Target, a universal stress protein from Paenibacillus: MLFTNILVAFDGSEPSSKALDKAIAFCREDASVKLHVLHIMNLRTMIIGEAMITPPANYEADLMKEAEEIAEEANRRTAGLPNAQAAVVYQGPPAKTILEYAKEQGCDLIVIGNRGHSGFTEMMLGSVSHNVAQHSPIPVLIVK

Starting binder, a nanobody (VHH): EVQLVESGGGLVQAGGSLRLSCVASGITVSNRWIAWYRQPPGNERDWVATIGGRSLEYADSVKGRFTVSRDNAKNTLYLQMNSLEPEDTATYYCWDKRTQIWGQGTLVTVSS

This is the structural model for those sequences.
Amino acid sequence: MLFTNILVAFDGSEPSSKALDKAIAFCREDASVKLHVLHIMNLRTMIIGEAMITPPANYEADLMKEAEEIAEEANRRTAGLPNAQAAVVYQGPPAKTILEYAKEQGCDLIVIGNRGHSGFTEMMLGSVSHNVAQHSPIPVLIVK
Amino acid sequence: EVQLVESGGGLVQAGGSLRLSCVASGITVSNRWIAWYRQPPGNERDWVATIGGRSLEYADSVKGRFTVSRDNAKNTLYLQMNSLEPEDTATYYCWDKRTQIWGQGTLVTVSS
Repeated sequence: MLFTNILVAFDGSEPSSKALDKAIAFCREDASVKLHVLHIMNLRTMIIGEAMITPPANYEADLMKEAEEIAEEANRRTAGLPNAQAAVVYQGPPAKTILEYAKEQGCDLIVIGNRGHSGFTEMMLGSVSHNVAQHSPIPVLIVK
Repeated sequence: EVQLVESGGGLVQAGGSLRLSCVASGITVSNRWIAWYRQPPGNERDWVATIGGRSLEYADSVKGRFTVSRDNAKNTLYLQMNSLEPEDTATYYCWDKRTQIWGQGTLVTVSS
């Protein structure tokens, strides 16, 4: 077998869903393959307009709820796979967190989507995908 | 230490019903992703159903006949099995998706 311990970064976007589908296919072909699904909460959206603003009172709760819904989707899609662990949610810079989690879990492949936007910039990698591919010490499969 | 203990298996006539229990210790079952699997004699382990957060997922072969539920106060999951068929004969296991720990299993035999 080529890979035994796979990490998928998942954010619920169509590119990340395609990445998850590909990782699921690996797990269905070989039951000895382990799958980790990681979602990373983005807390960097609190500078808007001309000034730094105090987050709305419910900001953290809304982000947690959204992250829980994304993890819920991943868990539902892997519900019949005994080699897929429950999705985890971390906070932090996306590319760094992906690389650190892969190292901590001993992953031998990272699977990610190429971008989260529509086709108007279809030839460019997203910043997270680019950074992970550039800095990863293990193979990275970018799924379009 | 995480432990899952199944019970409630036994011999039942085709068309009958059974309710299996999975008692957890070392984890809480509320909002946890836990699944039922079964292993027919001489065959591989097959997925039956999964309960998680707000989700209930069933294998096509058991939809409409089996229901998963949980009782958070007793830290227990249940598998209600109705309209049992001889093909449902198997050892039934519960499994925790986070820790990937299996229970020891409980045998269900459905006679024709």

The site comprised the target's helical Glu72, Asn75, Arg76 and Thr78, the following loop from Ala79 to Ala86, and Lys34 on a strand. At the start, binder Trp33 and CDR2 met the helix, while framework aromatics and CDR3 covered the loop. Numbering is sequential along each chain and follows no antibody scheme. All structures and binding outcomes here were computed rather than measured.

## Candidate 1: W95F

The CDR3 swap W95F made for a better predicted binder and became the baseline. Phe95 rested on target Pro82, as the tryptophan had, but contacts shifted elsewhere. Binder Tyr37 and Lys97 gained hydrogen bonds to the backbone of target Gly80 and Leu81 respectively, and binder Ser55 met target Arg76. Lys97 gave up contacts with target Asn75 and the Thr78 side chain. The smaller ring may have let the target loop settle closer.

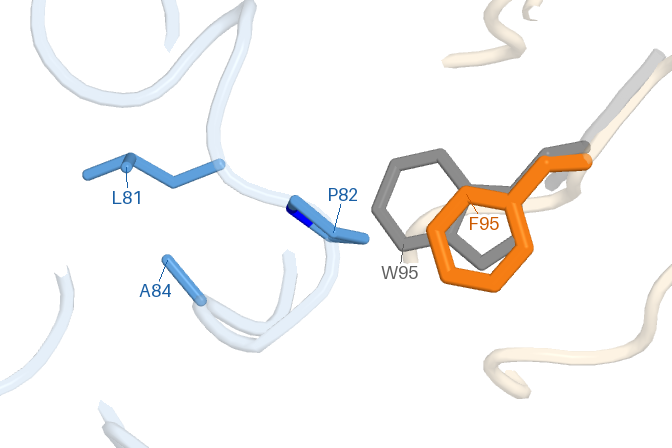
W95F, with the old side chain in gray, the new one in orange and target Leu81, Pro82 and Ala84 in blue. The close-ups each come from a single predicted structure, whose polar contacts are dashed; the text follows the consensus of the predictions, so the two can differ.

## Candidate 2: R54L

For R54L in CDR2, the predicted change in binding was a large decrease, and the swap was dropped. Either residue hydrogen-bonded to target Glu72 through its backbone, though binder Glu57 lost touch with target Arg76. Removing a positive charge near the acidic Glu72 was a plausible cause.

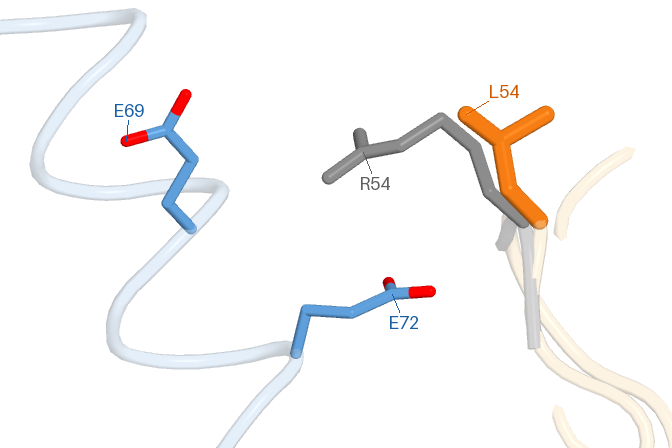
R54L beside target Glu69 and Glu72.

## Candidate 3: S55D

In the S55D variant, the modelled interaction was greatly weakened, so the baseline stood. Ser55 in CDR2 had hydrogen-bonded to target Glu72 through its backbone and hydroxyl. Aspartate formed a salt bridge with target Arg76 but lost those bonds, along with binder Arg54's backbone bond to Glu72. Placing a carboxylate beside another apparently cost more than the bridge returned.

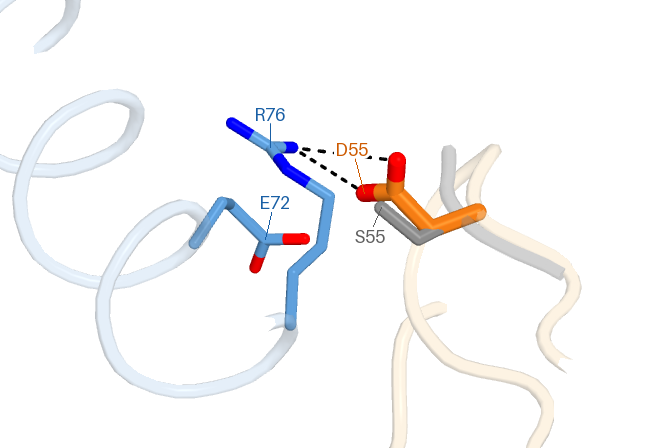
S55D with target Glu72 and Arg76.

## Candidate 4: R54K, Q100L

The binder was altered by R54K and Q100L. Its predicted grip tightened, and both swaps entered the baseline. Lys54 kept the positive charge and the backbone bond to target Glu72. In CDR3, Leu100 gave up glutamine's hydrogen bond to the backbone of target Pro82, but lay against target Lys34 as well as Gln85. Leucine may have suited the hydrocarbon stems of those side chains, although neither swap was tested alone.

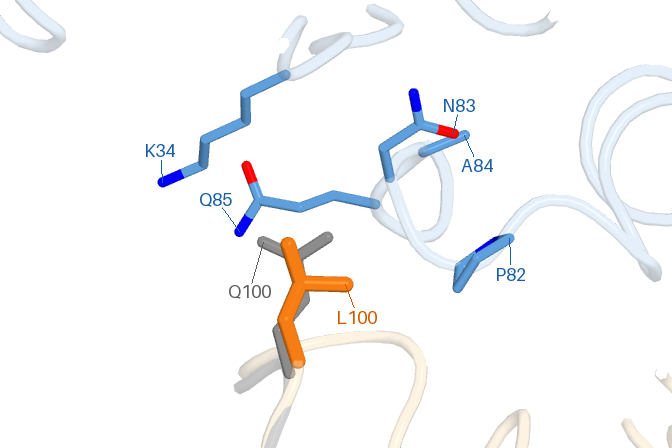
Q100L near target Lys34, Pro82 and Gln85.

## Candidate 5: S30G, R98N

S30G with R98N brought essentially no change from the baseline in predicted binding, and the pair was not adopted. Binder position 30, in CDR1, had no lasting target contact before or after. Position 98, in CDR3, bonded to target Gln85 through its backbone, which asparagine could supply as well as arginine.

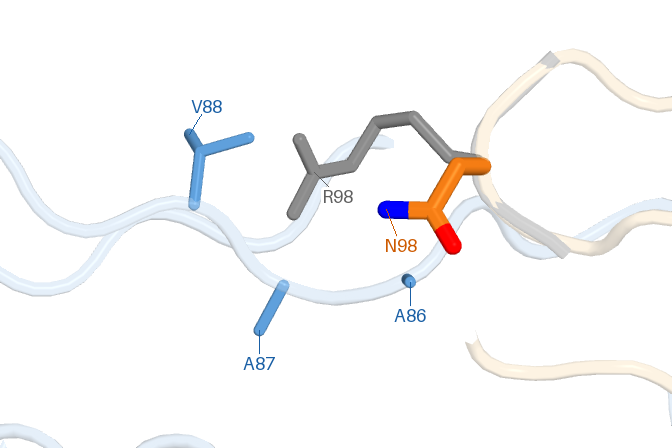
R98N alongside target Ala86, Ala87 and Val88.

## Candidate 6: R98K

R98K made for a practically unchanged binder in the prediction, and the baseline kept its arginine. The backbone hydrogen bond to target Gln85 persisted, again suggesting that the main chain mattered more here than the side chain.

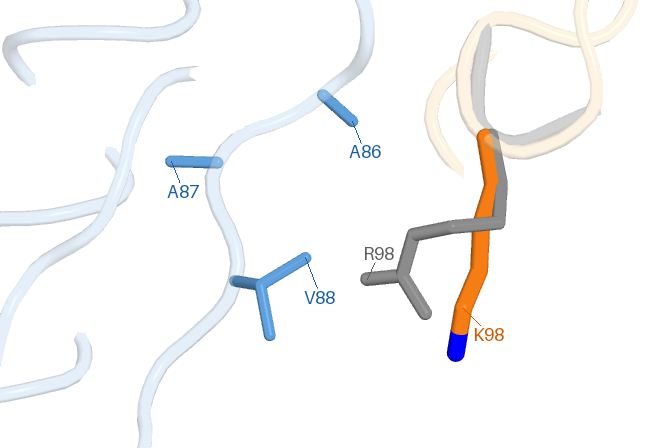
R98K alongside target Ala86, Ala87 and Val88.

## Candidate 7: W33H, G53N

For W33H with G53N, computed binding fell steeply, and neither swap was kept. Trp33 in CDR1 had spread across target Glu72, Asn75, Arg76 and Ala86. Histidine hydrogen-bonded to Glu72 and Asn75 but no longer reached Arg76. In CDR2, Asn53 pressed on Glu72, which glycine had only grazed, and binder Trp102 came away from target Pro82. Polar bonds may have been a poor substitute for a broad ring, but G53N could also have been responsible.

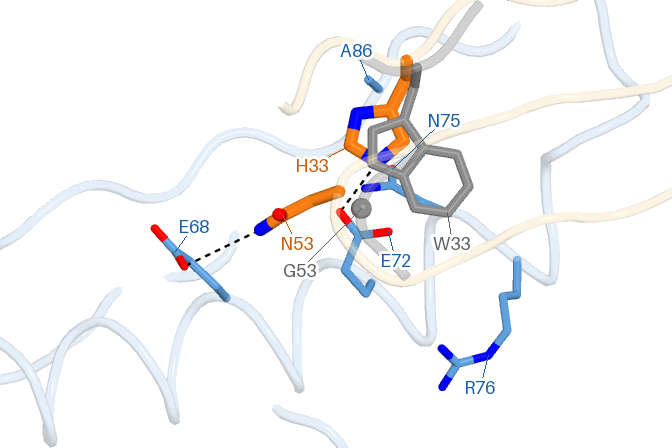
W33H and G53N with target Glu68, Glu72, Asn75, Arg76 and Ala86.

## Candidate 8: W33S, G52H

With W33S and G52H, the predicted interaction was severely weakened, and both were discarded. The binder could not be placed reliably, so its new contacts were unknown. Serine removed the ring that had covered the target helix, while histidine added bulk in CDR2 where Gly52 had just brushed target Glu72. Either might have upset the fit.

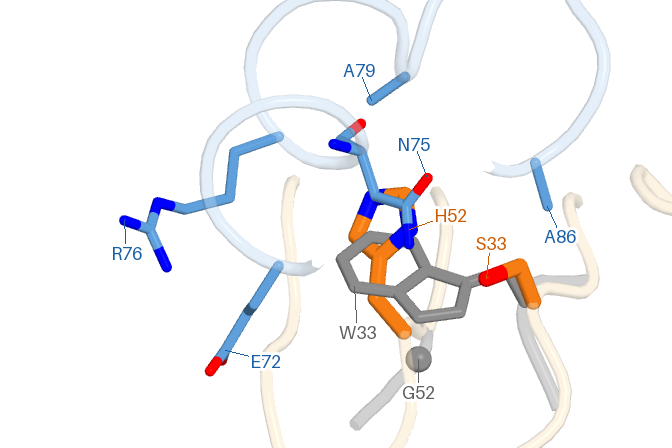
W33S and G52H with target Glu72, Asn75, Arg76, Ala79 and Ala86.

## Candidate 9: K54L, S55Y, E57I, L100M

The binder received K54L, S55Y, E57I and L100M. Its modelled grip loosened, and the baseline stayed. Leu54 lost its backbone bond to target Glu72. Tyr55 leaned on target Glu72 and Arg76 but hydrogen-bonded only to the latter. Ile57 kept glutamate's contacts with target Arg76 and Ala79, and Met100 added target Asn83 to leucine's contacts. The lost bonding to Glu72 was a likely cause, though no single swap could be blamed.

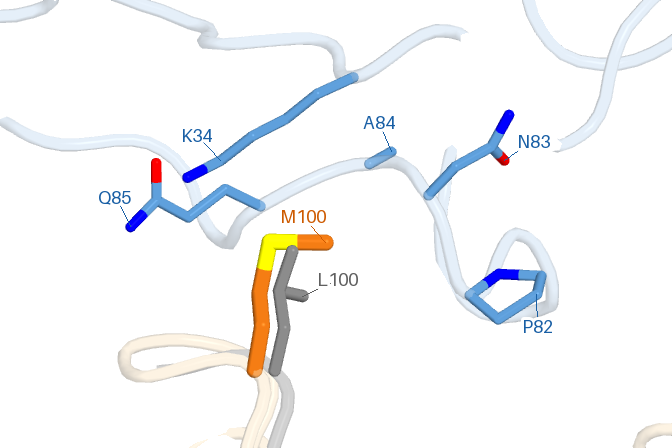
L100M near target Lys34, Asn83 and Gln85.

## Candidate 10: G52L, L100I

G52L with L100I was a large regression from the baseline in predicted binding and was set aside. No dependable arrangement of the complex emerged to explain it. Leucine might have crowded target Glu72, or the β-branched isoleucine might have fitted poorly against target Lys34 and Gln85.

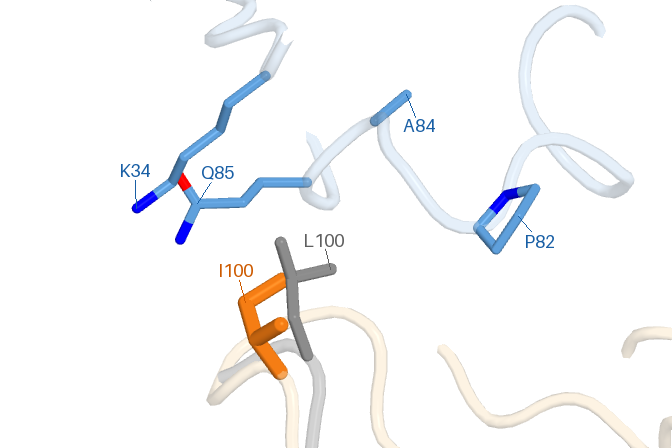
L100I, with the variant laid onto the earlier design's pose, near target Lys34, Pro82, Ala84 and Gln85.

## Candidate 11: W33F, K54R

W33F and K54R made for a far worse predicted binder, and neither was retained. The docking was too uncertain for contacts to be read. Arg54 had bonded to target Glu72 in earlier baselines, so suspicion fell more on Phe33, whose smaller ring might not have spanned target Glu72, Asn75 and Arg76. That swap was not isolated, however.

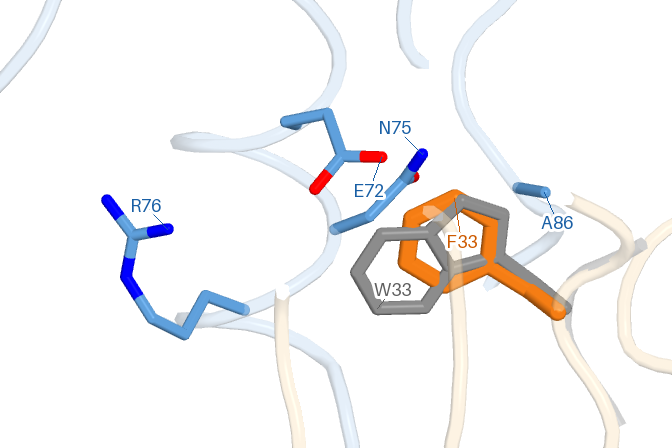
W33F with target Glu72, Asn75, Arg76 and Ala86.

## Candidate 12: L100K

For L100K, the computed change in binding was a sharp decrease, so leucine stayed. The model settled on no trustworthy binding position. Leu100 had lain against target Lys34 and Gln85, and a lysine there would probably have replaced nonpolar packing with repulsion from Lys34.

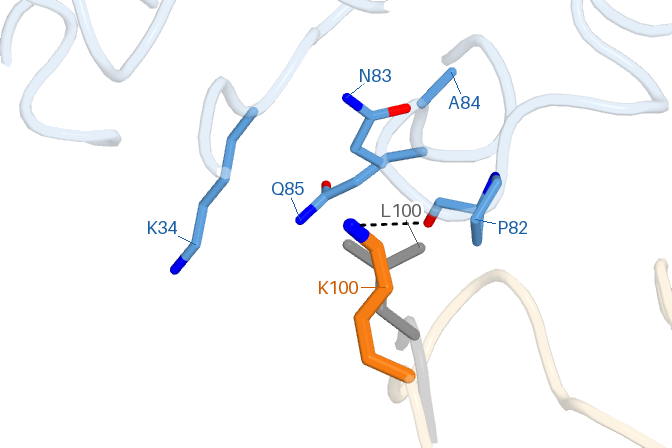
L100K near target Lys34, Pro82 and Gln85.

## Candidate 13: N31T

In the N31T variant, the predicted interaction was roughly preserved, and the baseline was left as it was. Neither residue at this CDR1 position engaged the target consistently, which fitted the neutral result.

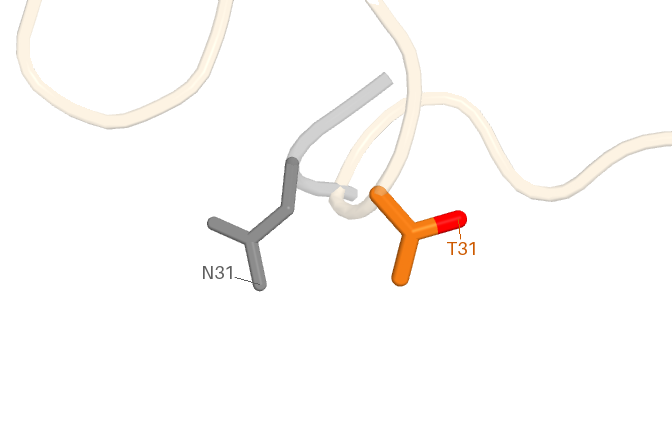
N31T, with no target residue close enough to be drawn.

## Candidate 14: S55P

S55P loosened the binder's predicted grip considerably and was rejected. Proline still touched target Arg76, but with no backbone NH or hydroxyl it lost serine's hydrogen bonds to target Glu72 and Arg76. The backbone of binder Lys54 also switched partners from Glu72 to Arg76. CDR2 seemed to depend on its hold on Glu72.

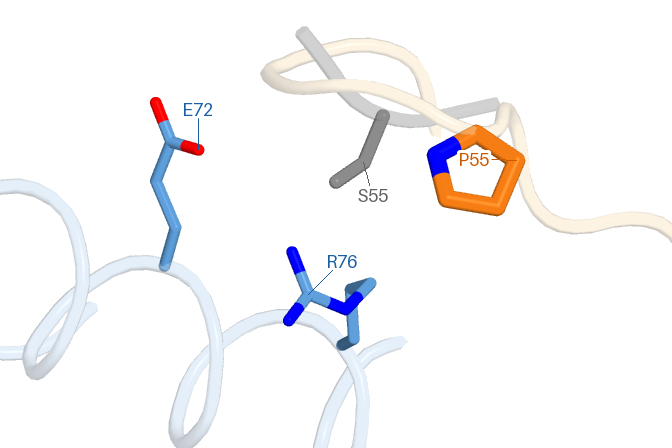
S55P with target Glu72 and Arg76.

## Candidate 15: S55D, R98K

S55D with R98K fell far below the baseline in computed binding and was not carried forward. Asp55 again formed a salt bridge with target Arg76 while sitting near the like-charged Glu72, and binder positions 54 and 55 lost their bonds to that glutamate. Lys98 kept its backbone bond to target Gln85. The single swaps in candidates 3 and 6 pointed to S55D as the cause.

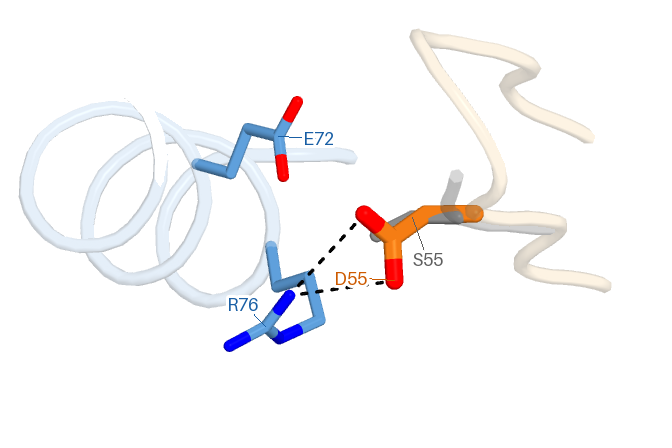
S55D beside target Glu72 and Arg76.

## Candidate 16: G52M, K54M, F95I, R98Y

G52M, K54M, F95I and R98Y made for a much worse predicted binder, and all were dropped. No credible complex was obtained, so contacts could not explain the result. Added bulk and lost charge near target Glu72 were possible causes, as were the missing ring against target Pro82 and the new tyrosine near target Gln85.

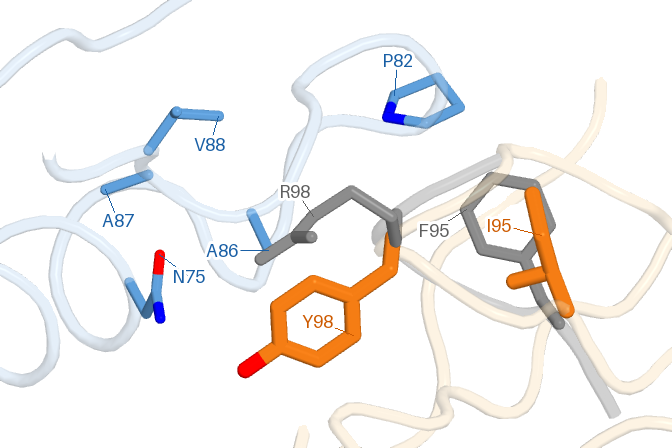
R98Y and F95I with target Asn75, Pro82, Ala86, Ala87 and Val88.

## Candidate 17: S30G, R32H, E57L, R98N

For S30G, R32H, E57L and R98N together, predicted binding increased, and the set joined the baseline. CDR1 positions 30 and 32 remained without persistent target contacts. Leu57 lay on target Arg76 and Ala79 as glutamate had, and Asn98 kept the backbone bond to target Gln85 while also touching Ala86. S30G with R98N had been neutral in candidate 5, which suggested a role for R32H or E57L without separating them. Leucine may have better matched the Ala79 methyl group and the stem of Arg76.

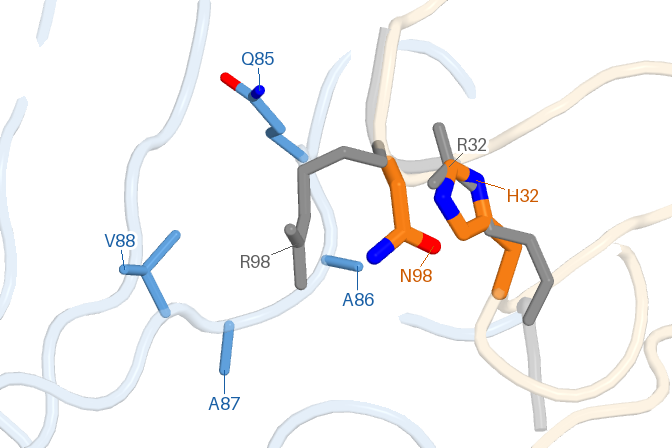
R98N and R32H with target Gln85, Ala86, Ala87 and Val88.

## The resulting design

Candidate 17 was the best overall, carrying S30G, R32H, R54K, E57L, W95F, R98N and Q100L. It was predicted to bind far better than the starting nanobody, and its interface was modelled with confidence.

Final sequence: EVQLVESGGGLVQAGGSLRLSCVASGITVGNHWIAWYRQPPGNERDWVATIGGKSLLYADSVKGRFTVSRDNAKNTLYLQMNSLEPEDTATYYCFDKNTLIWGQGTLVTVSS

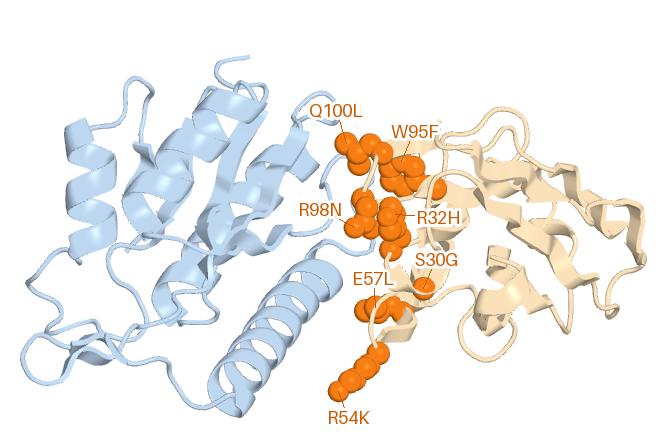
The whole final complex, with the target in pale blue, the binder in pale orange and side chains that differ from the start as orange spheres.

## What the target wanted

At the target helix, the predictions favored a broad tryptophan at binder position 33 over Glu72, Asn75 and Arg76. They also favored a positive residue at binder 54 and serine at 55, preserving the hydrogen bonds to Glu72. Leucine fitted at binder 57, against target Arg76 and Ala79.

Along the target loop, they favored phenylalanine at binder 95 on Pro82, and leucine at binder 100 against Gln85 and the nearby Lys34. Binder Tyr37, Trp47, Thr50, Lys97 and Trp102 held this loop through packing or hydrogen bonds to its backbone, but were never varied. Binder position 98 bonded through its main chain and accepted arginine, lysine or asparagine, while 30 to 32 tolerated the swaps tried.

The predictions argued against leucine at binder 54, aspartate or proline at 55, and lysine at 100. Every candidate that shrank binder Trp33 or enlarged Gly52 or Gly53 was also predicted to bind far worse, so those changes looked best avoided, though each was tested only alongside other swaps.